Fitting a minibinder to a bacterial DUF306 domain-containing protein

A protein surface that mixes charged, polar and nonpolar groups poses a problem of balance: a partner must cover the nonpolar parts while compensating the polar groups that it strips of water. The site considered here, formed by strands and loops of a bacterial DUF306 domain-containing protein, was such a surface.

Target sequence: MRTGGRFMKIAVWVLSAALATAASAGEKRSDLGGTWVLVPEKSEMEQVRPGLRNLRVTGGPVTTTGSAPEPLPDPSPAGLITDLRLEITQAEDRIRVVRRFTLEGKMGLVTQEFTFDGGRCLNVASDGRGEFASRSEWKKGKLLNSGTQTIADGPVREEHNVREEFSLSRNRKTLTVKTLIATPRGLVKLKQVFAPDPQP

Starting binder sequence: MSASSSSSSRILQRLFRRLEDEVAAALAARAGDDDDDTTEDLRGLYGLLRRFDFSEFKSEEFIEETYEFLSERFREIMR

This is the structural model for those sequences.
């Protein structure tokens, strides 16, 4: 087995080199950190109605702080949220996304945290009426969150299946968040485009 | 009465029923498994599929797009 041992070592080294090369080429993560302001004129906030009870769809459960989000009877054609800010803190093992918005004069806050270990991330609204159970992965520099959003409204618990993609432009001046939400009554598609907050 | 949901919509409803059956079978095959995360993802997908109300959809394009999304999600869960 002496000759076979040498071939086995060569095969192991070739596999190791291939894995390292693939890892180097494909595992870069965009740095999504910072404060981002929605650019409504570049955003597409398609909503499938009728039948959605929660008209404030932000891609996650209802917040634990700030003003309470509330159901609306029907969304306007322009969408319900035009004053949206993301505060993103990205670490090696996780990302925190805070969504701040004003909806019909009321302030809303949604805080979500996602880990990058491939495990289940659970984000729960403080009032117990919503949760988002997801998994996160980085793919070609983009962050993908996929999972189940459960919304309790009245006597019925409703499961929505969600995919959310965060991508950063090459010049790092445009953050795009694309969200698909499959509901029992339709597909909600969101494309939210953000620019860096011009802090004084 | 959803008369505006065309006969093409019946084909899509059969595809959704097939997908629902496949997800239910995957759940049944995992009864007693200790892979809680996969089982929970399948429950979330099944919960949506069993509640679909095709009379609420305004466009076959949206129905088709929803099917493609959920089919892809099922494949990703089972990977």

All structures and effects on binding were computed, and none was tested by experiment.

The 79-residue binder faced the target with its second and third helices and the loop between them. Binder Leu48 and Phe69 lay against target Asn161 and Ala182, the connecting loop met target Pro184 to Gly186, and salt bridges linked charged groups on both sides. Each design was made from the baseline, the best design so far, and compared with it.

1. The design with glutamine in place of Leu48 and tyrosine in place of Phe57 was predicted to bind far less tightly than the baseline. In helix 2, Leu48 had rested on target Asn161 and Ala182 to Pro184. Glutamine hydrogen-bonded to Asn161 and Ala182 but left Thr183 and Pro184, while the loop tyrosine gave up target Arg185 and Gly186 and only grazed Pro184. The new polar bonds apparently did not repay the lost packing, although neither swap could be blamed alone.

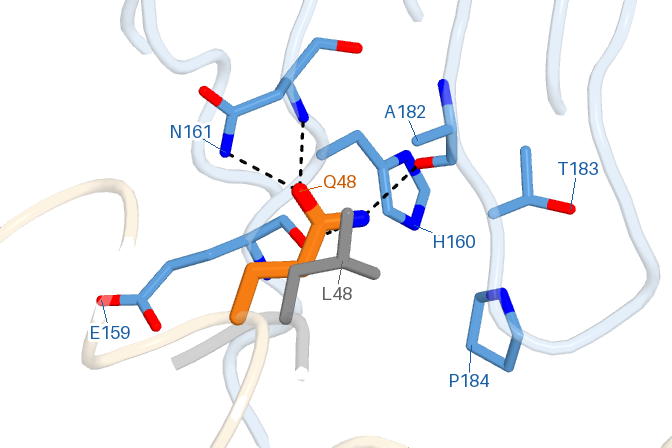
Glutamine (orange) in place of binder Leu48 (gray), with target residues including Asn161, Ala182 and Pro184 in blue. Only one of the repeated predictions is pictured each time, with dashes for its possible hydrogen bonds; the description keeps to bonds found in a majority of the models.

2. With asparagine in place of Leu48 and glutamine in place of Phe69, the binder was expected to bind much less tightly. Phe69, in helix 3, had spanned target Asn161 to Arg163, Leu180 and Ala182. The variant could not be placed reliably, but making both side chains polar plausibly removed the hydrophobic center of the interface.

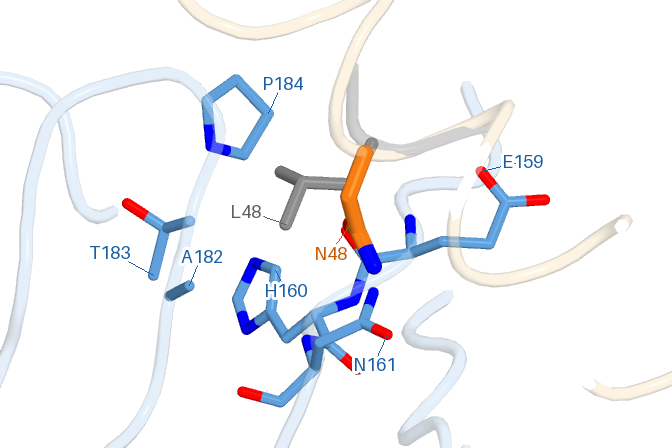
Asparagine in place of Leu48, overlaid on the earlier pose beside target Asn161, Ala182 and Pro184.

3. Calculations indicated that glutamate in place of Gly44 disfavored complex formation. The backbone of this helix 2 glycine had hydrogen-bonded to target Asn161. Glutamate instead touched target Thr148 and paired with Arg120, but also approached the like charge of Glu131. Repulsion or added bulk may have outweighed the salt bridge.

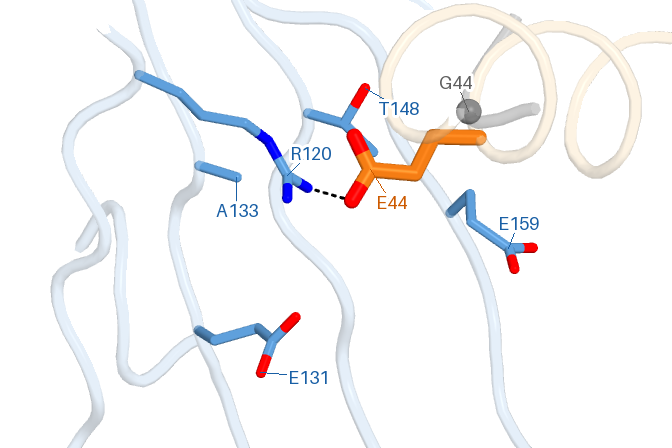
Glutamate in place of Gly44, with target Arg120, Glu131 and Thr148.

4. Modeling estimated that arginine in place of Gly47, together with isoleucine in place of Phe52, boosted binding. Gly47 in helix 2 had scarcely reached target Glu159, whereas arginine lay along it and formed a salt bridge. In the loop, isoleucine kept little of phenylalanine's contact with target Pro184. The new charge pair was the likelier benefit, though it was not tested separately. This design became the baseline.

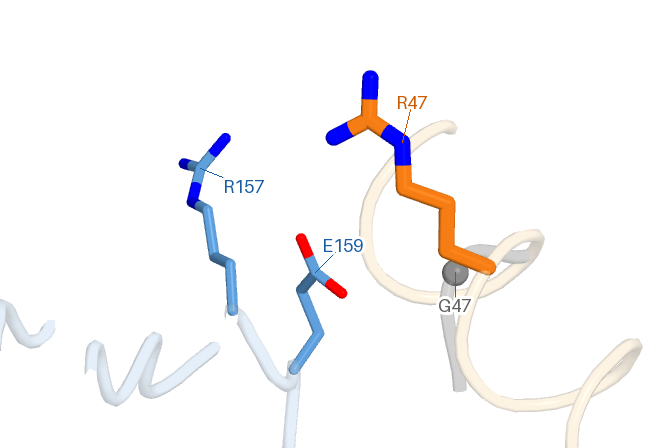
Arginine in place of Gly47, with target Arg157 and Glu159.

5. The design with tryptophan in place of Arg51 and tyrosine in place of Phe69 was predicted to bind far more weakly. Arg51, in helix 2, had engaged the target's Arg157 backbone, Glu159 and Pro184. No dependable pose emerged, so a poor fit of the bulky indole or burial of the tyrosine hydroxyl remained conjecture.

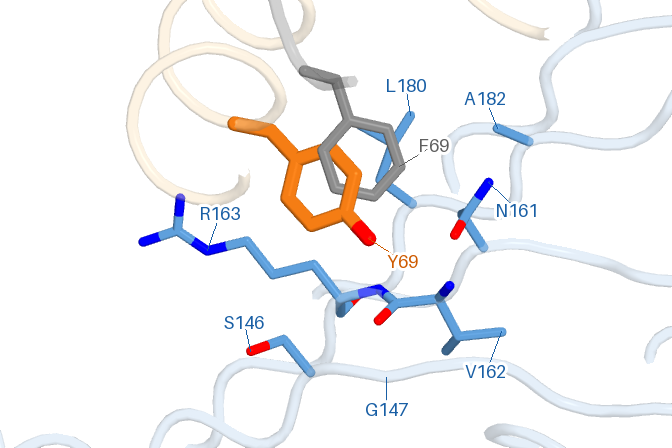
Tyrosine in place of Phe69, with target Asn161, Arg163 and Leu180.

6. With asparagine in place of Glu40 and tyrosine in place of Ile52, much weaker binding was expected. Position 40, in helix 2, lost a marginal contact with target Arg120. Tyrosine covered target Pro184 and hydrogen-bonded to the Thr183 backbone, but binder Arg51 and Asp53 lost their own bonds to the target backbone. The ring may have gained its contacts at its neighbors' expense.

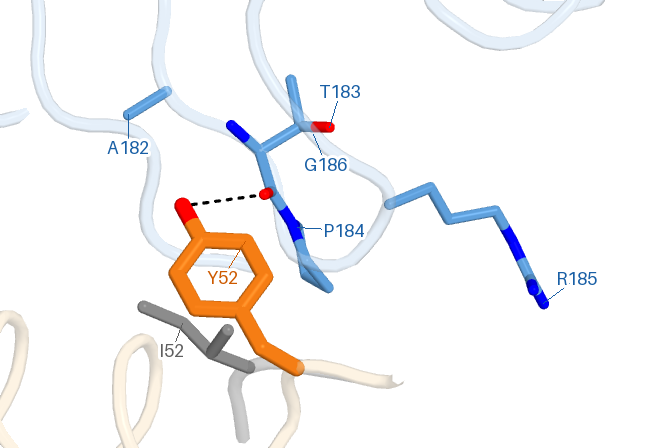
Tyrosine in place of Ile52, with target Thr183 and Pro184.

7. Calculations indicated that tyrosine in place of Gly44 strongly disfavored complex formation. Glycine had only brushed the target in this baseline, while tyrosine lay against target Thr148 and Glu159 and hydrogen-bonded to Glu131. These gains did not explain the result. Since glutamate had also fared poorly, the helix probably needed a very small residue here to sit close.

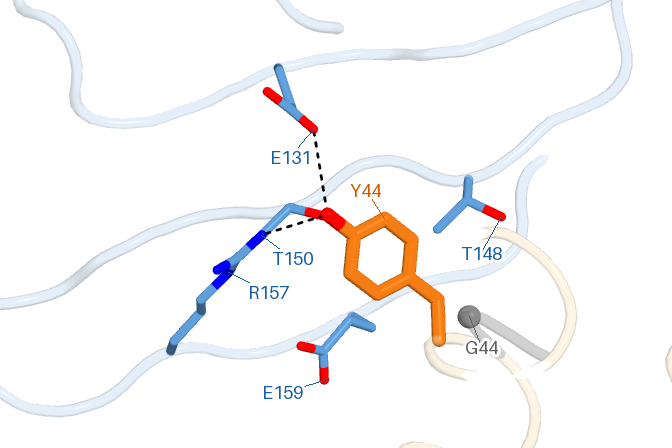
Tyrosine in place of Gly44, with target Glu131, Thr148 and Glu159.

8. Modeling estimated that leucine in place of Ile52, with tyrosine in place of Phe69, greatly diminished binding. The complex was too uncertain to yield contacts. Leucine was a mild change at a position hardly touching target Pro184, and design 5 had also carried Tyr69. Suspicion therefore fell on adding a hydroxyl to the ring that covered target Leu180 and Ala182.

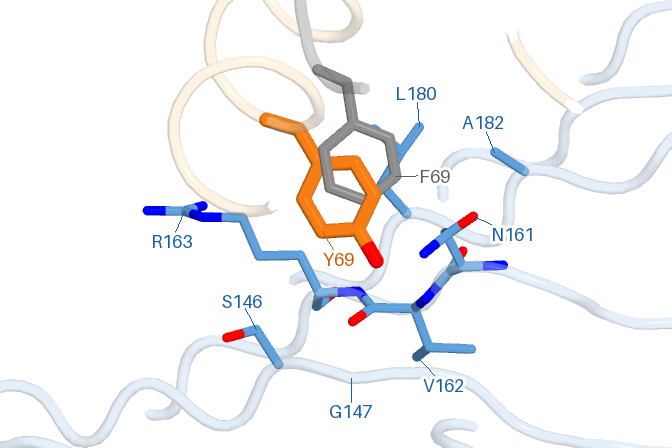
Tyrosine in place of Phe69, with target Asn161, Leu180 and Ala182.

9. The design with serine in place of Arg51 and methionine in place of Ile52 was predicted to bind about as tightly as the baseline. Serine lost the bonds to target Arg157 and Glu159, but both new side chains rested on Pro184. Either methionine compensated, or Arg51 mattered little once binder Arg47 also paired with Glu159. Neither swap was kept.

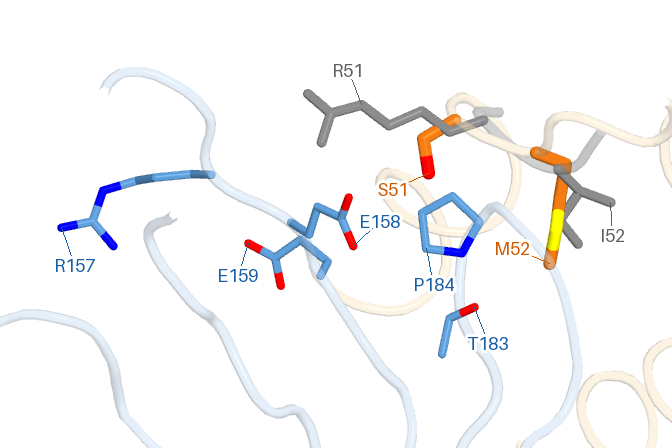
Serine and methionine in place of Arg51 and Ile52, with target Arg157, Glu159 and Pro184.

10. With glutamate in place of Asp37, the binder was expected to bind about as tightly. The longer acid in helix 2 shifted its salt bridge from target Arg120 to Arg135, and binder Glu40 took up Arg120. The exchange of partners seemed to bring no net benefit, and Asp37 stayed.

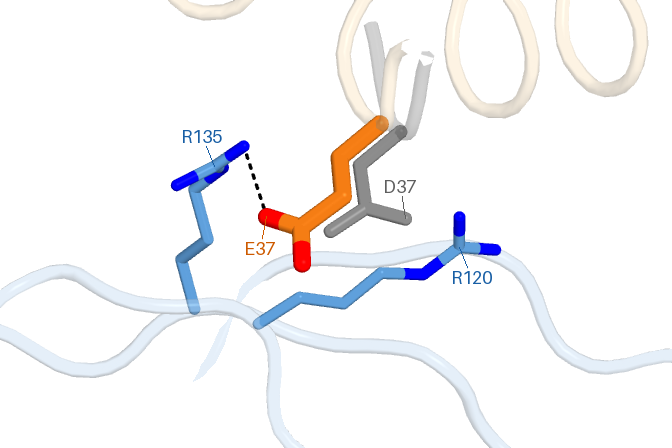
Glutamate in place of Asp37, with target Arg120 and Arg135.

11. Calculations indicated that isoleucine in place of Leu70, with histidine in place of Arg73, strongly disfavored the complex. Both helix 3 positions loosened their hold on target Asn161: isoleucine retained only Ala182, and histidine touched Gly147 and Asn161 without arginine's hydrogen bond. Leucine's shape, arginine's reach or both may have been needed.

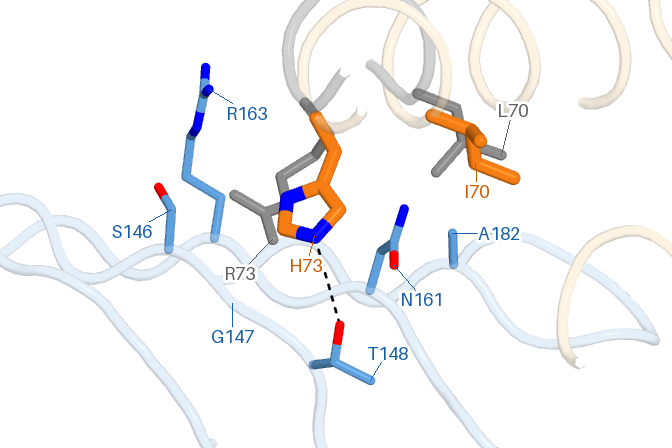
Isoleucine and histidine in place of Leu70 and Arg73, with target Gly147, Asn161 and Ala182.

12. Modeling estimated that arginine in place of Ile52 left binding essentially unchanged. Both side chains merely skimmed target Pro184, suggesting that a long, charged residue could remain in water here. The baseline kept isoleucine.

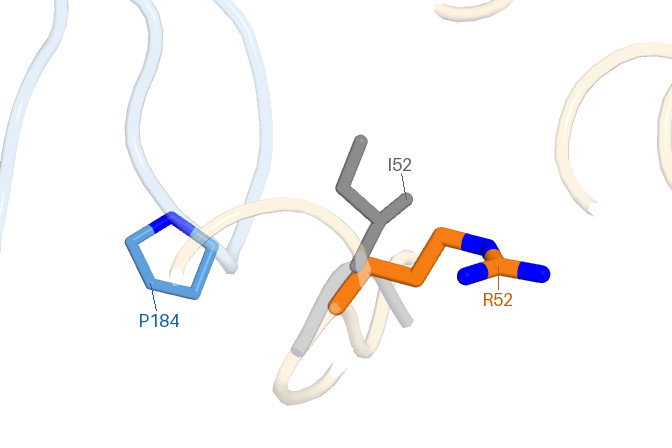
Arginine in place of Ile52, with target Pro184.

13. The design with proline in place of Arg51 and tryptophan in place of Phe62 was predicted to bind about as well as the baseline. Proline kept none of arginine's contacts, and tryptophan, in helix 3, exchanged target Leu187 for glancing contacts with target Pro50, Arg185 and Gly186. New packing by binder Leu48, Ile52 and Phe57 may have offset these losses and those of several other polar bonds. The baseline stood.

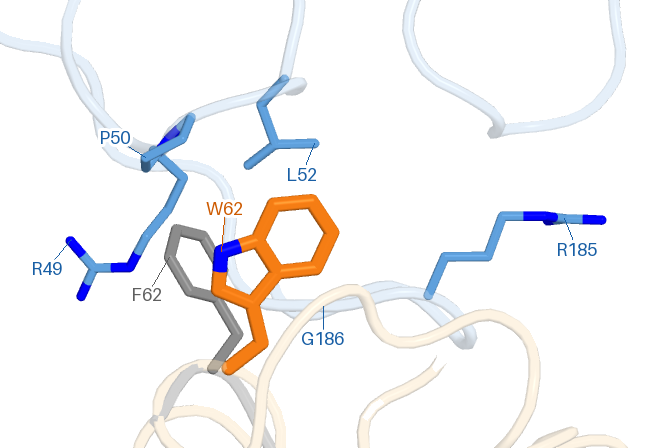
Tryptophan in place of Phe62 near target Pro50, Arg185 and Gly186, with the old binder overlaid on the new pose.

14. With aspartate in place of both Ile52 and Glu65, the binder was expected to bind far less tightly. Glu65, in helix 3, had formed a salt bridge with target Lys189, while Ile52 had made little contact. Shortening the acid might have strained that pairing, but without a trustworthy pose the cause stayed open.

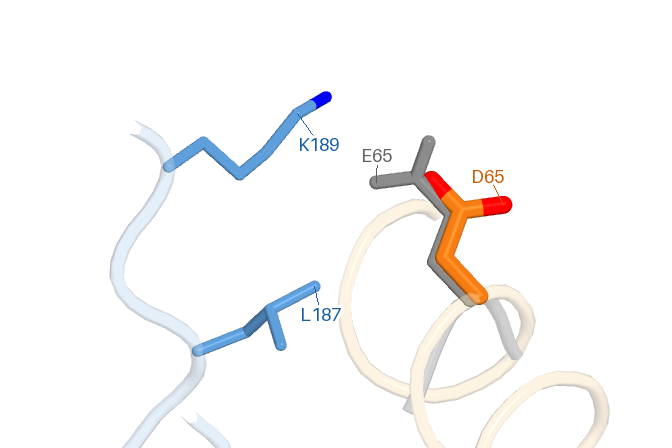
Aspartate in place of Glu65, overlaid on the earlier pose beside target Leu187 and Lys189.

15. Calculations indicated that aspartate in place of Glu65, taken alone, strongly disfavored complex formation. Aspartate still paired with target Lys189 and added Lys178 and Leu180 as partners, yet binder Arg47, Arg51 and Phe57 each lost a contact. The shorter acid may have reached its partners only by shifting the binder, which could also account for design 14.

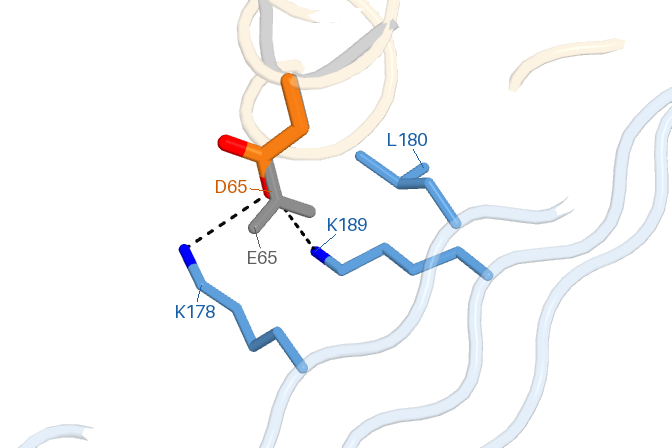
Aspartate in place of Glu65 near target Lys178, Leu180 and Lys189, with the old binder overlaid on the new pose.

16. Modeling estimated that phenylalanine in place of Arg51, with aspartate in place of Thr66, sharply diminished binding. No credible arrangement was found. Thr66, in helix 3, had lain at the edge of target Ala182 and Leu187, nonpolar neighbors likely to suit a carboxylate poorly. An aromatic residue at position 51, as in design 5, was also suspect.

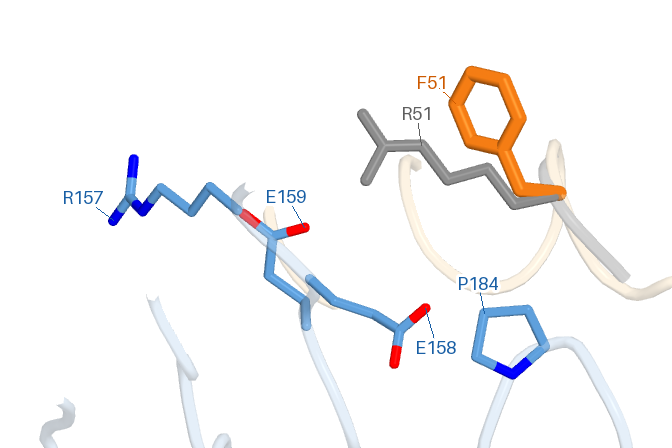
Phenylalanine in place of Arg51, overlaid on the earlier pose beside target Arg157, Glu159 and Pro184.

17. Taken alone, alanine in place of Ile52 was predicted to weaken binding. Both residues only grazed target Pro184, so direct contact offered no explanation. Binder Glu56 lost a salt bridge to target Arg49, hinting that a larger residue at 52 helped to position the loop.

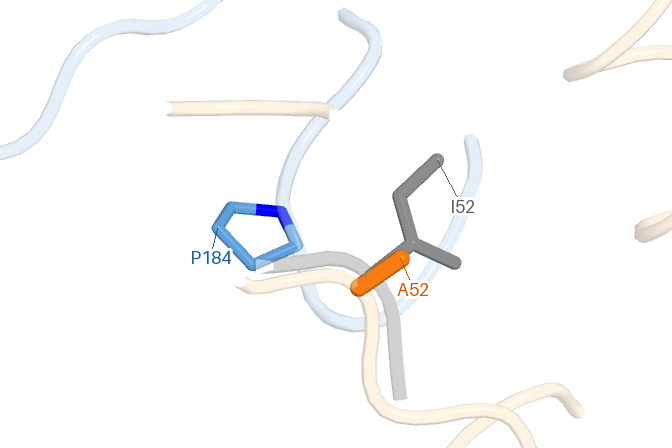
Alanine in place of Ile52, with target Pro184.

18. With tyrosine in place of Phe57, the binder was expected to bind more tightly. The ring stayed against target Arg185 and Gly186 and gained a hydrogen bond to the Thr183 backbone, presumably through its hydroxyl. A polar bond was thus added with the packing intact, and the swap was kept. In hindsight, Gln48 was the likelier liability in design 1, although the baselines differed.

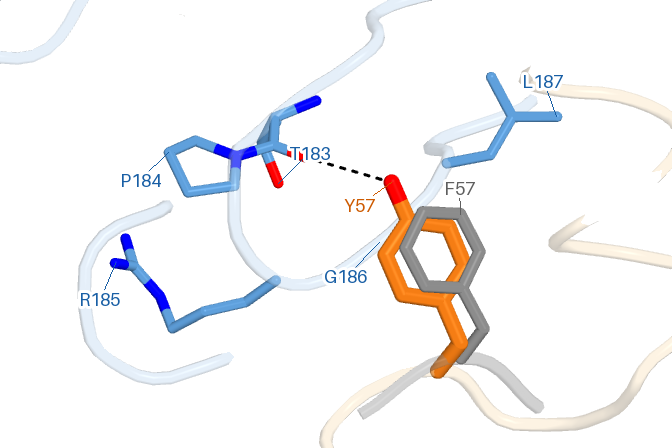
Tyrosine in place of Phe57, with target Thr183, Arg185 and Gly186.

Design 18 was the best overall. It carried arginine in place of Gly47, isoleucine in place of Phe52 and tyrosine in place of Phe57, and was predicted to bind far better than the starting binder.

Final binder sequence: MSASSSSSSRILQRLFRRLEDEVAAALAARAGDDDDDTTEDLRGLYRLLRRIDFSEYKSEEFIEETYEFLSERFREIMR

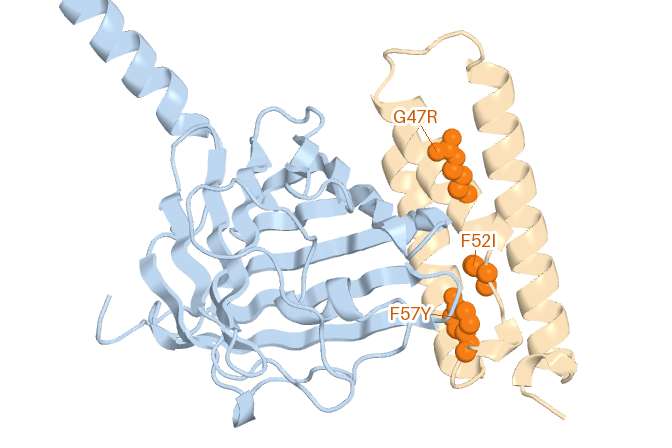
The final complex, with the target pale blue, the binder pale orange and the changed side chains as orange spheres.

For this target, the predictions favored a nonpolar center of binder Leu48, Phe69 and Leu70 over target Asn161 and Ala182, flanked by a tiny Gly44 and a long hydrogen-bond donor, Arg73. Around it they favored complementary charges with sufficient reach, Arg47 for target Glu159 and Glu65 for target Lys189, and a tyrosine at 57 that both covered the target loop and bonded to its backbone. Binder positions 37, 51, 52 and 62 allowed some variation.

The predictions argued against bulk at 44, alanine at 52 and a shorter acid at 65. Less certainly, because the swaps came in pairs, they also disfavored polar groups at 48 or 69, aromatic rings at 51 and a charge at 66. A new hydrogen bond or salt bridge appeared to help only where the central packing and the binder's overall fit were preserved.